# Minibinder interface with a halobacterial pRiA4b Orf3-like protein

The binder covers a mixed surface of aromatic side chains, acidic loops and a glycine-rich stretch on its target, a plasmid pRiA4b Orf3-like domain-containing protein from Halobacteria.

Target sequence: MPFDNVESSRLGQEPNAHNRRWRENKTRMTAYRFRVKFDPDPTSLWRDVVVGADRTLDEFQTTVNATMGLDQGHLWFVGTDEDYWNSDVKYQCSQGFEDSQGGATIGFDEETYDAGETRVSDIVEQLGLDERDRLCYLYDYGDEWRFYAILMEIVDEPAERGPEVVEGRGEAIEQYAADG

Starting design, a helical minibinder of 70 residues: MEELRAMVRDARTREEYRAVLRILEREIRRTKELADELRRQGEPPEEYQAAGADRFILYLLKNVIEKKLQ

Predicted starting complex, target first:
């Protein structure tokens, strides 16, 4: 990937500069529209979320959970495999990432990253996402709420734009209605 | 879990890999059964979160073994 294409994230400046302003305007205009589908019933429950390229995966996950009716009391990860747990690359919530780095994976060939320090643009670029690729999100290692996200569109919106639900279908999940 | 890590680290033959894999798969099922039982009893979600954290590690170890068997 062309690494020099990336602008400094905090430089905000105009093209009328005759200097080193190789990145155009100060506000980078890159955001992503993802369709996030509930894997058990993907045509009946989904949400389109637009998220700025500079936002973290944590911030994206927070919006997904809120619109899907889920809390924030559990571990989660985003993986690259449709069989979730078998993903070769996993971006785990910061709490789980710290816990898993305590020696359990030392010497094992597994790519695990801290979702709290991962920008959405990092995932899109690192994985080279296109229309057939899925990000597979598993929330709560006990209840295993499973979703997958498809990159629908790259939109001309500020890179620092917070995640926002722009379209959706279906009622939110009743996370604890099945007690007992 | 220390014992399972040692088994994965020390296995050398295909037979040993398969034996460790069976143990890992059994432990994964046990964590699911425990979480399901706690949920059925109406326990708060955090009570079975520890089993989920263990399952994450178990899958990492399983993936290591499966790559050896390829």
């Amino acid at each position: 990937m062309p690494f020099d294409n990336v602008e400094s994230s905090r430089l905000g400046q105009e093209p009328n500069a005759h200097n080193r302003r190789w990145r155009e305007n100060k506000t980078r205009m890159t955001a992503y529209r993802f369709r996030v589908k509930f894997d058990p019933d993907p045509t009946s429950l989904w949400r389109d979320v637009v998220v700025g390229a500079d936002r973290t995966l944590d911030e994206f996950q927070t919006t997904v959970n809120a619109t899907m009716g889920l809390d924030q009391g559990h571990l989660w990860f985003v993986g690259t495999d449709e069989d979730y747990w078998n993903s070769d690359v996993k971006y785990q919530c910061s709490q789980g990432f710290e816990d898993s780095q305590g020696g359990a994976t030392i010497g094992f060939d597994e790519e695990t990253y801290d979702a709290g320090e991962t920008r959405v643009s990092d995932i899109v670029e690192q994985l080279g996402l296109d229309e057939r690729d899925r990000l597979c999100y598993l929330y709560d290692y006990g209840d295993e709420w499973r979703f997958y996200a498809i990159l629908m569109e790259i939109v001309d919106e500020p890179a620092e734009r917070g995640p926002e639900v722009v379209e959706g279908r279906g009622e939110a999940i009743e996370q604890y209605a099945a007690d007992g | 879990m220390e014992e399972l890590r040692a088994m994965v680290r020390d296995a050398r033959t295909r037979e040993e890999y398969r034996a460790v894999l069976r143990i890992l798969e059994r432990e994964i099922r046990r964590t699911k059964e425990l979480a399901d039982e706690l949920r059925r009893q109406g326990e708060p979600p955090e009570e079975y979160q520890a089993a989920g954290a263990d399952r994450f590690i178990l899958y990492l170890l399983k993936n290591v073994i499966e790559k050896k068997l390829q």

All structures and binding effects described here are computed, and none has been measured. Each step mutates the best design so far and is compared with it. Residues cited with numbers up to 70 belong to the binder, and those with higher numbers to the target.

## Helix 1 and the loop contacts of helix 3

Step 1, R5F in helix 1, is predicted to be neutral. The arginine rests against the target's A104, whereas the phenylalanine meets G103 and I106, and the binder's V8 loses touch with F108. One set of nonpolar contacts apparently replaces another, and the starting design stays.

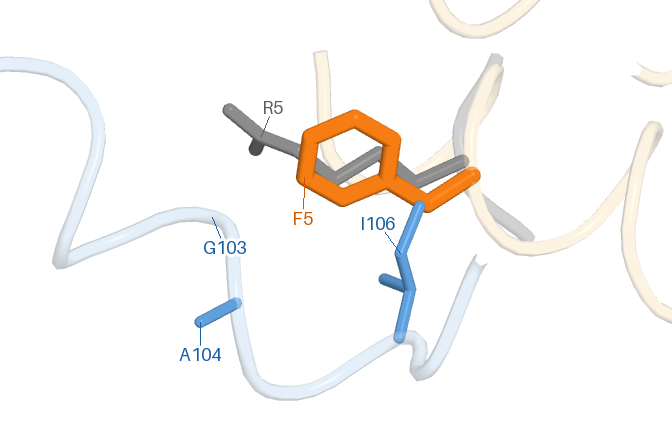
R5F, with the old side chain in gray, the new one in orange and target residues G103, A104 and I106 in blue. Only one of the repeated predictions is pictured each time, with dashes for its possible hydrogen bonds; a bond that most other predictions lack is treated as absent in the text.

In step 2, Y48R in helix 3 leaves predicted binding unchanged. Both side chains lie against G142, and a hydrogen bond to D143 becomes a salt bridge. The two polar links seem comparable in value, so tyrosine remains.

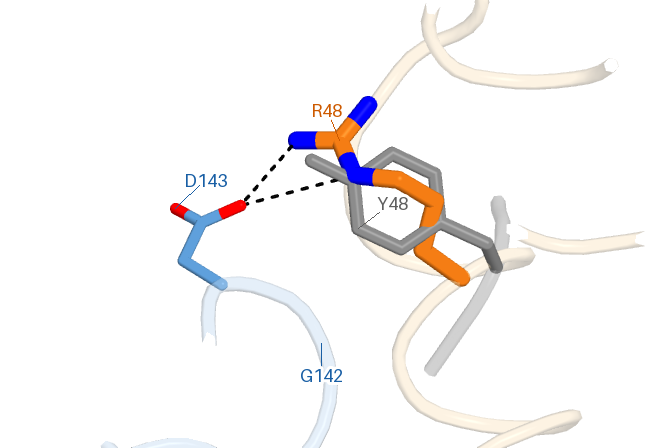
Y48R beside target G142 and D143, with the old binder overlaid on the new pose.

Step 3, R5M, ranks better and is carried forward. Methionine keeps the contact with A104 and also reaches F108, as the binder's L60 now does. A flexible hydrophobic chain probably helps by covering this ring, which neither arginine nor phenylalanine reaches from position 5.

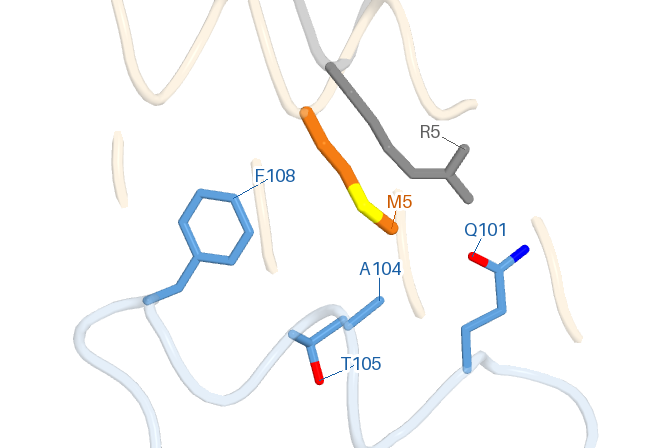
R5M with target Q101, A104, T105 and F108.

Step 4 puts G52E in helix 3 and is predicted to be beneficial. Glycine only grazes L75 and Y141. Glutamate fits against both and against H74, hydrogen bonding to H74 and the L75 backbone. Filling this space with a hydrogen-bond acceptor appears to outweigh the nearby negative charge of D140, and E52 is kept.

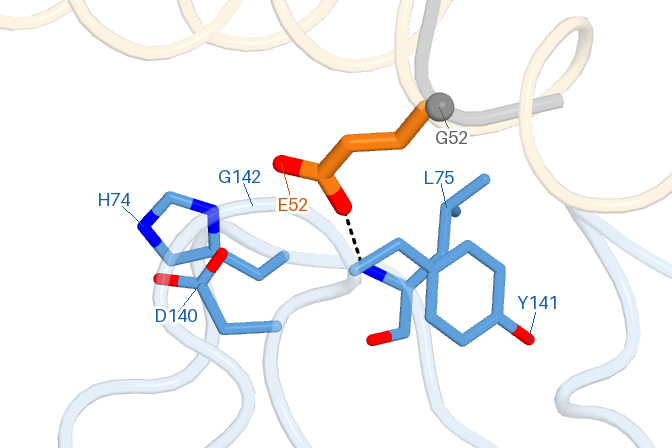
G52E among target H74, L75, D140 and Y141.

## The aromatic patch and its acidic rim

Step 5 combines R9M in helix 1 with R55F and Y59E in helix 3, and predicted binding is greatly reduced. M9 still touches F108 but lacks arginine's hydrogen bond to the I106 backbone. F55 meets W85, giving up a salt bridge with E144 and a hydrogen bond to the Y141 backbone. E59 sets a charge against W85 in place of an aromatic ring. Any of these could contribute to the drop.

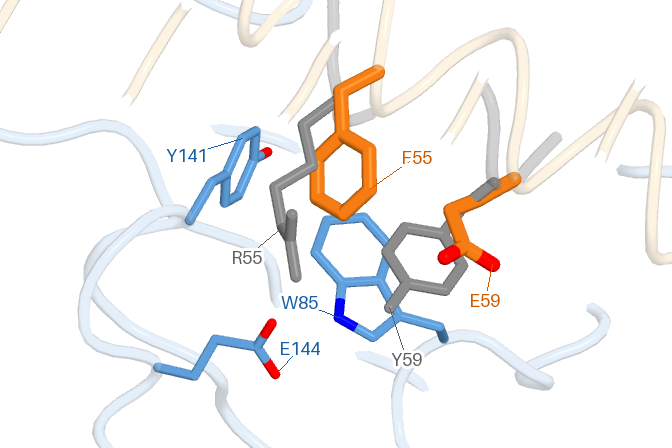
R55F and Y59E with target W85, Y141 and E144.

Step 6, L60H in helix 3, ranks about the same and is set aside. Leucine contacts E110, while histidine also hydrogen bonds to it and touches F108. The added contacts bring no evident advantage.

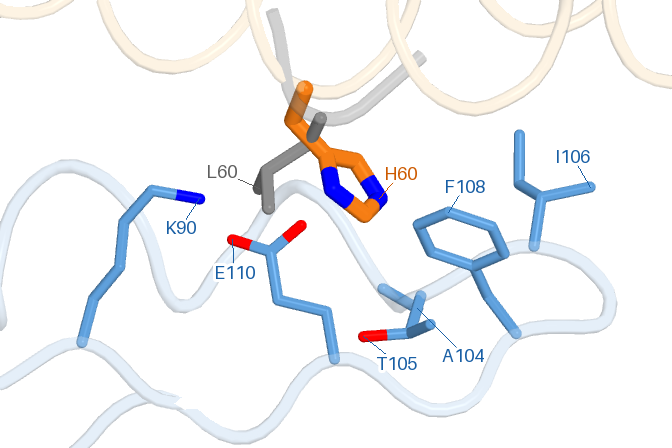
L60H near target K90, F108 and E110.

With R55K, the design of step 7 is expected to be a weaker binder. Lysine retains the links to E144 and the Y141 backbone, but leans on W85 instead of Y141. Elsewhere, the binder's K32 loses G142 and D143, and R9 loses its hydrogen bond. The local contacts do not clearly explain the result, and arginine stays.

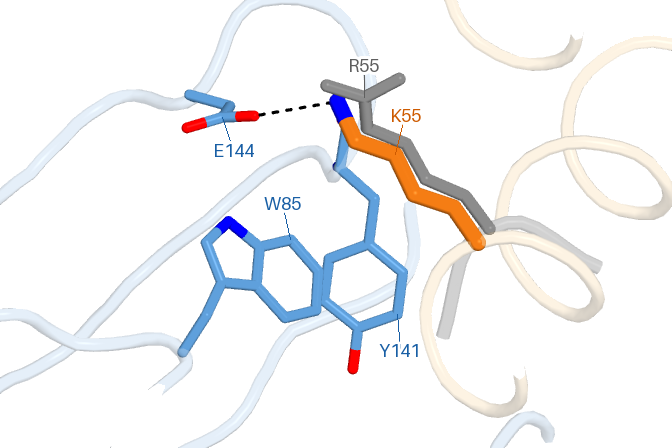
R55K with target W85, Y141 and E144.

Step 8 joins R39K and R40K in helix 2 with E66K in helix 3, a set predicted to be neutral. Position 39 leaves Y176 and D179 for H74 and salt bridges with D140 and D143. Position 40 loses its bridge to D179, and K66 hydrogen bonds to N86, which glutamate hardly reaches. Gains and losses may cancel, and none of the three is kept.

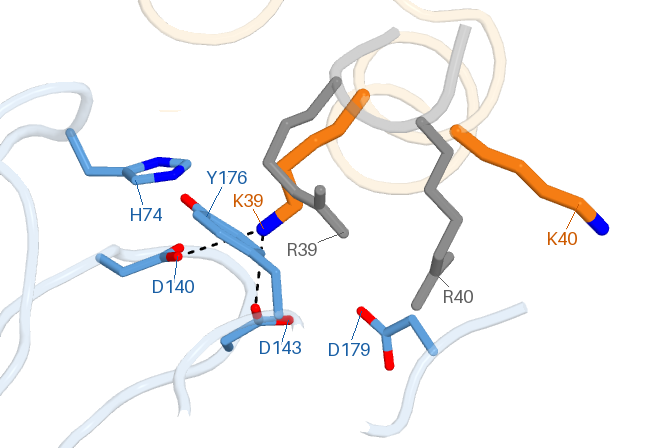
R39K and R40K with target H74, D140, D143, Y176 and D179.

Step 9, F56N in the middle of helix 3, ranks far worse and is dropped. Phenylalanine nests among F77, W85, K90, Q92, S100 and Y141. Asparagine only touches Y141 and hydrogen bonds to Q92. A small polar group likely leaves this aromatic pocket underfilled, at a cost that the hydrogen bond cannot repay.

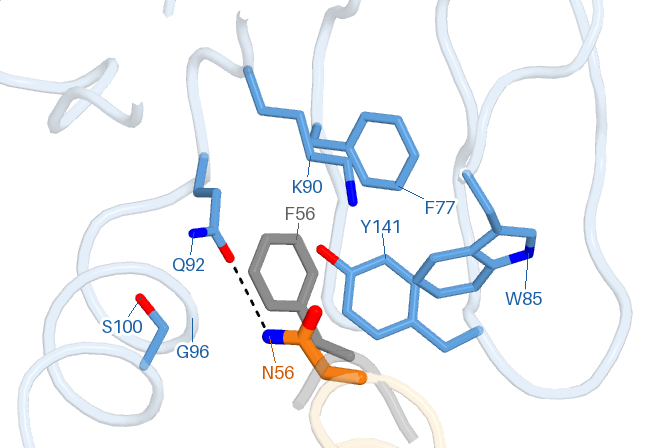
F56N among target F77, W85, K90, Q92, S100 and Y141.

Predicted binding is unchanged by R39H in step 10. Histidine gives up the salt bridge to D179, but adds a hydrogen bond to its neighbor Y176 and touches H74. This rim position seems to accept several polar arrangements, and R39 remains.

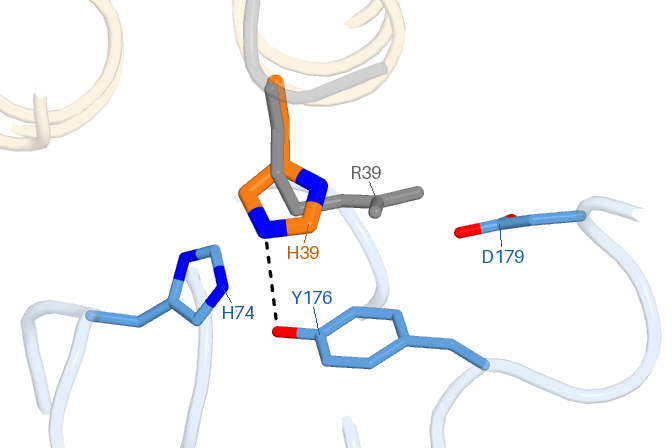
R39H with target H74, Y176 and D179.

## Around the target's H74 and F108

Step 11, E52D, is predicted to be deleterious. Aspartate keeps the Y141 contact but loses H74 and L75, hydrogen bonds included. Since it has the same charge and is one methylene shorter, reach is the likely reason that glutamate is favored. E52 stays.

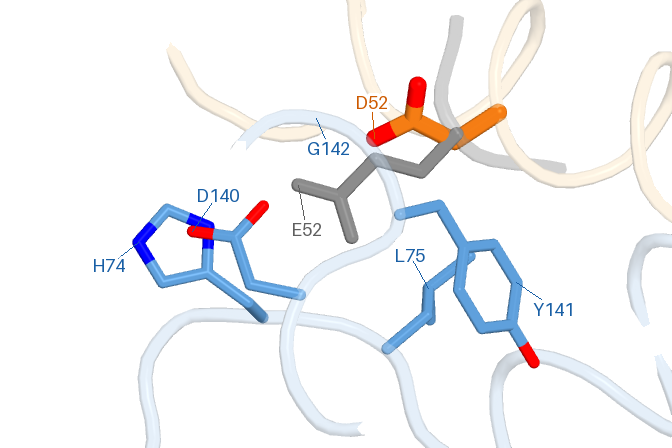
E52D among target H74, L75, D140 and Y141.

In step 12, M5I ranks level with the best design so far and is not adopted. Isoleucine loses A104 but holds F108, consistent with the idea that covering this ring is the useful role of position 5 in these designs.

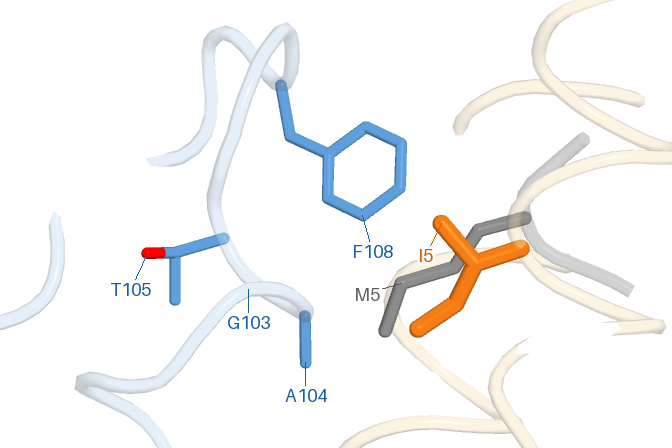
M5I with target G103, A104, T105 and F108.

L60N, in step 13, is predicted to be neutral. A hydrogen bond to K90 replaces leucine's contact with E110. Together with the histidine variant, this suggests that position 60 does not need a hydrophobic side chain, although leucine is retained.

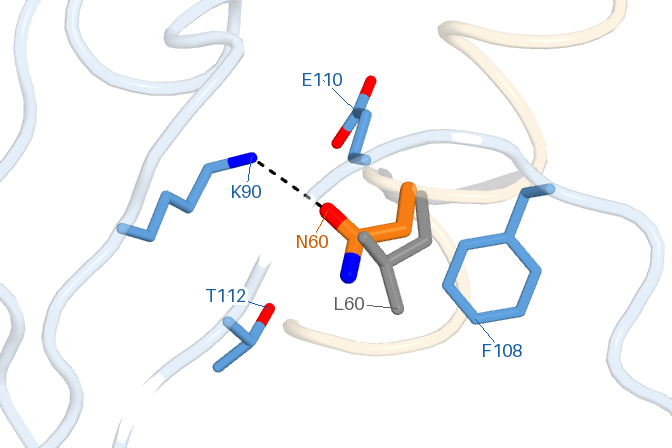
L60N near target K90, F108, E110 and T112.

Step 14 introduces R9A, E52D and E66T, and the design is predicted to bind worse. A9 touches F108 without the hydrogen bond to I106, D52 again falls short of H74 and L75, and T66 has no lasting contact with the target. E52D ranks worse on its own and could account for this, though the other two may contribute. All three are dropped.

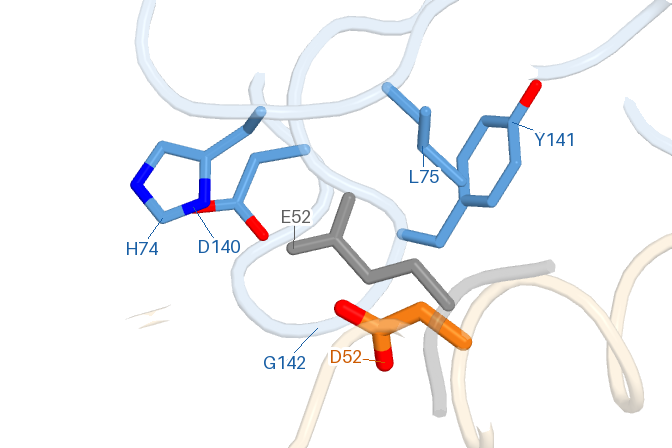
E52D with target H74, L75, D140, Y141 and G142.

## The acidic loops and the flanks of helix 3

Step 15 makes D36K in helix 2, and predicted binding is improved. Aspartate sits close to the target's D143, which is also negative, while lysine rests against G142. No salt bridge appears at position 36, so relief of repulsion is the more plausible cause. K36 is carried forward.

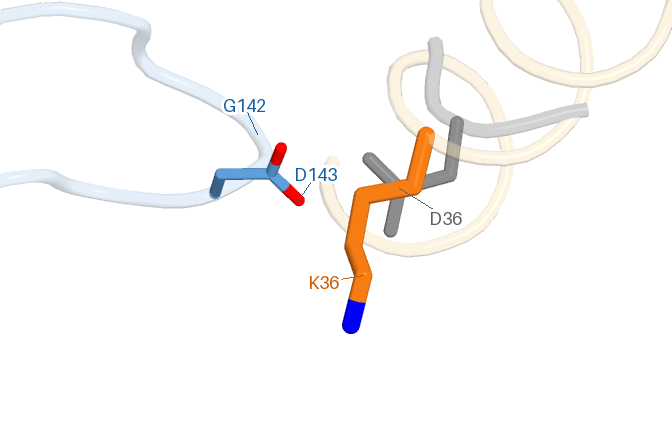
D36K beside target G142 and D143.

Step 16 combines R55V, V64A and K67R along helix 3 and is expected to give a stronger binder. Valine gives up arginine's polar links to E144 and the Y141 backbone, and sits against both W85 and Y141, aromatic partners suited to a compact hydrophobic group. Position 64 shifts from F108 to I106, and the salt bridge at position 67 moves from D88 to D109. All three are kept, but none can be credited alone.

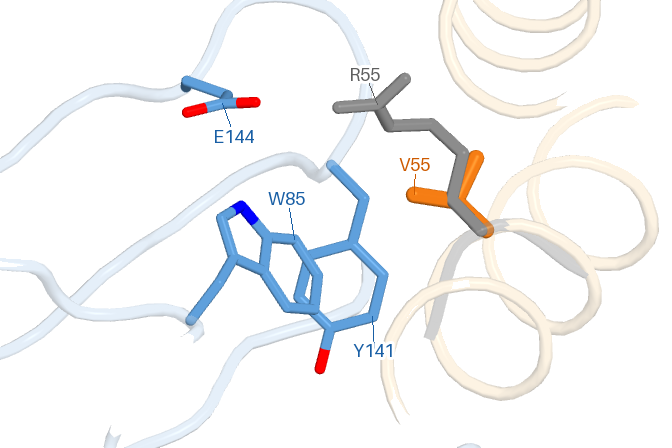
R55V with target W85, Y141 and E144.

Step 17, Q49K in helix 3, leaves predicted binding unchanged. Lysine stays against G73 and L75, adds H74, and trades a hydrogen bond to the G73 backbone for one to Q95. The exchange looks even, and glutamine remains.

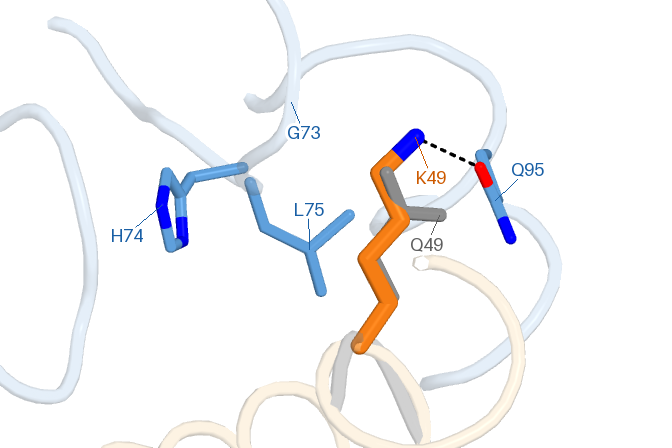
Q49K with target G73, H74, L75 and Q95.

## The whole interface

The best design overall comes from step 16. It carries R5M, D36K, G52E, R55V, V64A and K67R, ranks far better than the start, and has a confidently predicted interface.

Its sequence: MEELMAMVRDARTREEYRAVLRILEREIRRTKELAKELRRQGEPPEEYQAAEADVFILYLLKNAIERKLQ

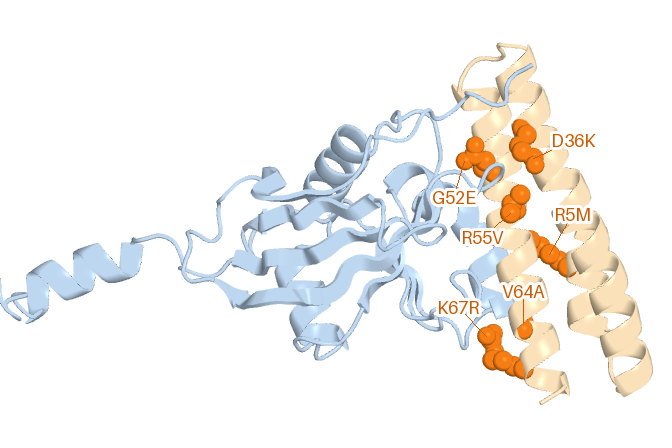
The final complex, with the target in pale blue, the binder in pale orange and side chains that differ from the start as orange spheres.

The predictions favor an interface built on helix 3, with a large aromatic side chain at position 56 among the target's F77, W85 and Y141, and a glutamate at 52 that reaches H74 and the L75 backbone. Valine at 55 is favored in company with A64 and R67, so a salt bridge to E144 from that position appears dispensable.

Helix 1 does best with methionine or isoleucine at position 5, facing the target's hydrophobic stretch around I106 and F108. Helix 2 faces acidic loops, where lysine is preferred to aspartate at 36. Positions 39, 48, 49 and 60 tolerate the polar replacements tried, without predicted gain.

The predictions argue against a small polar residue at 56, glycine or aspartate at 52, a simple arginine-to-lysine swap at 55, and a negative charge facing the target's D143.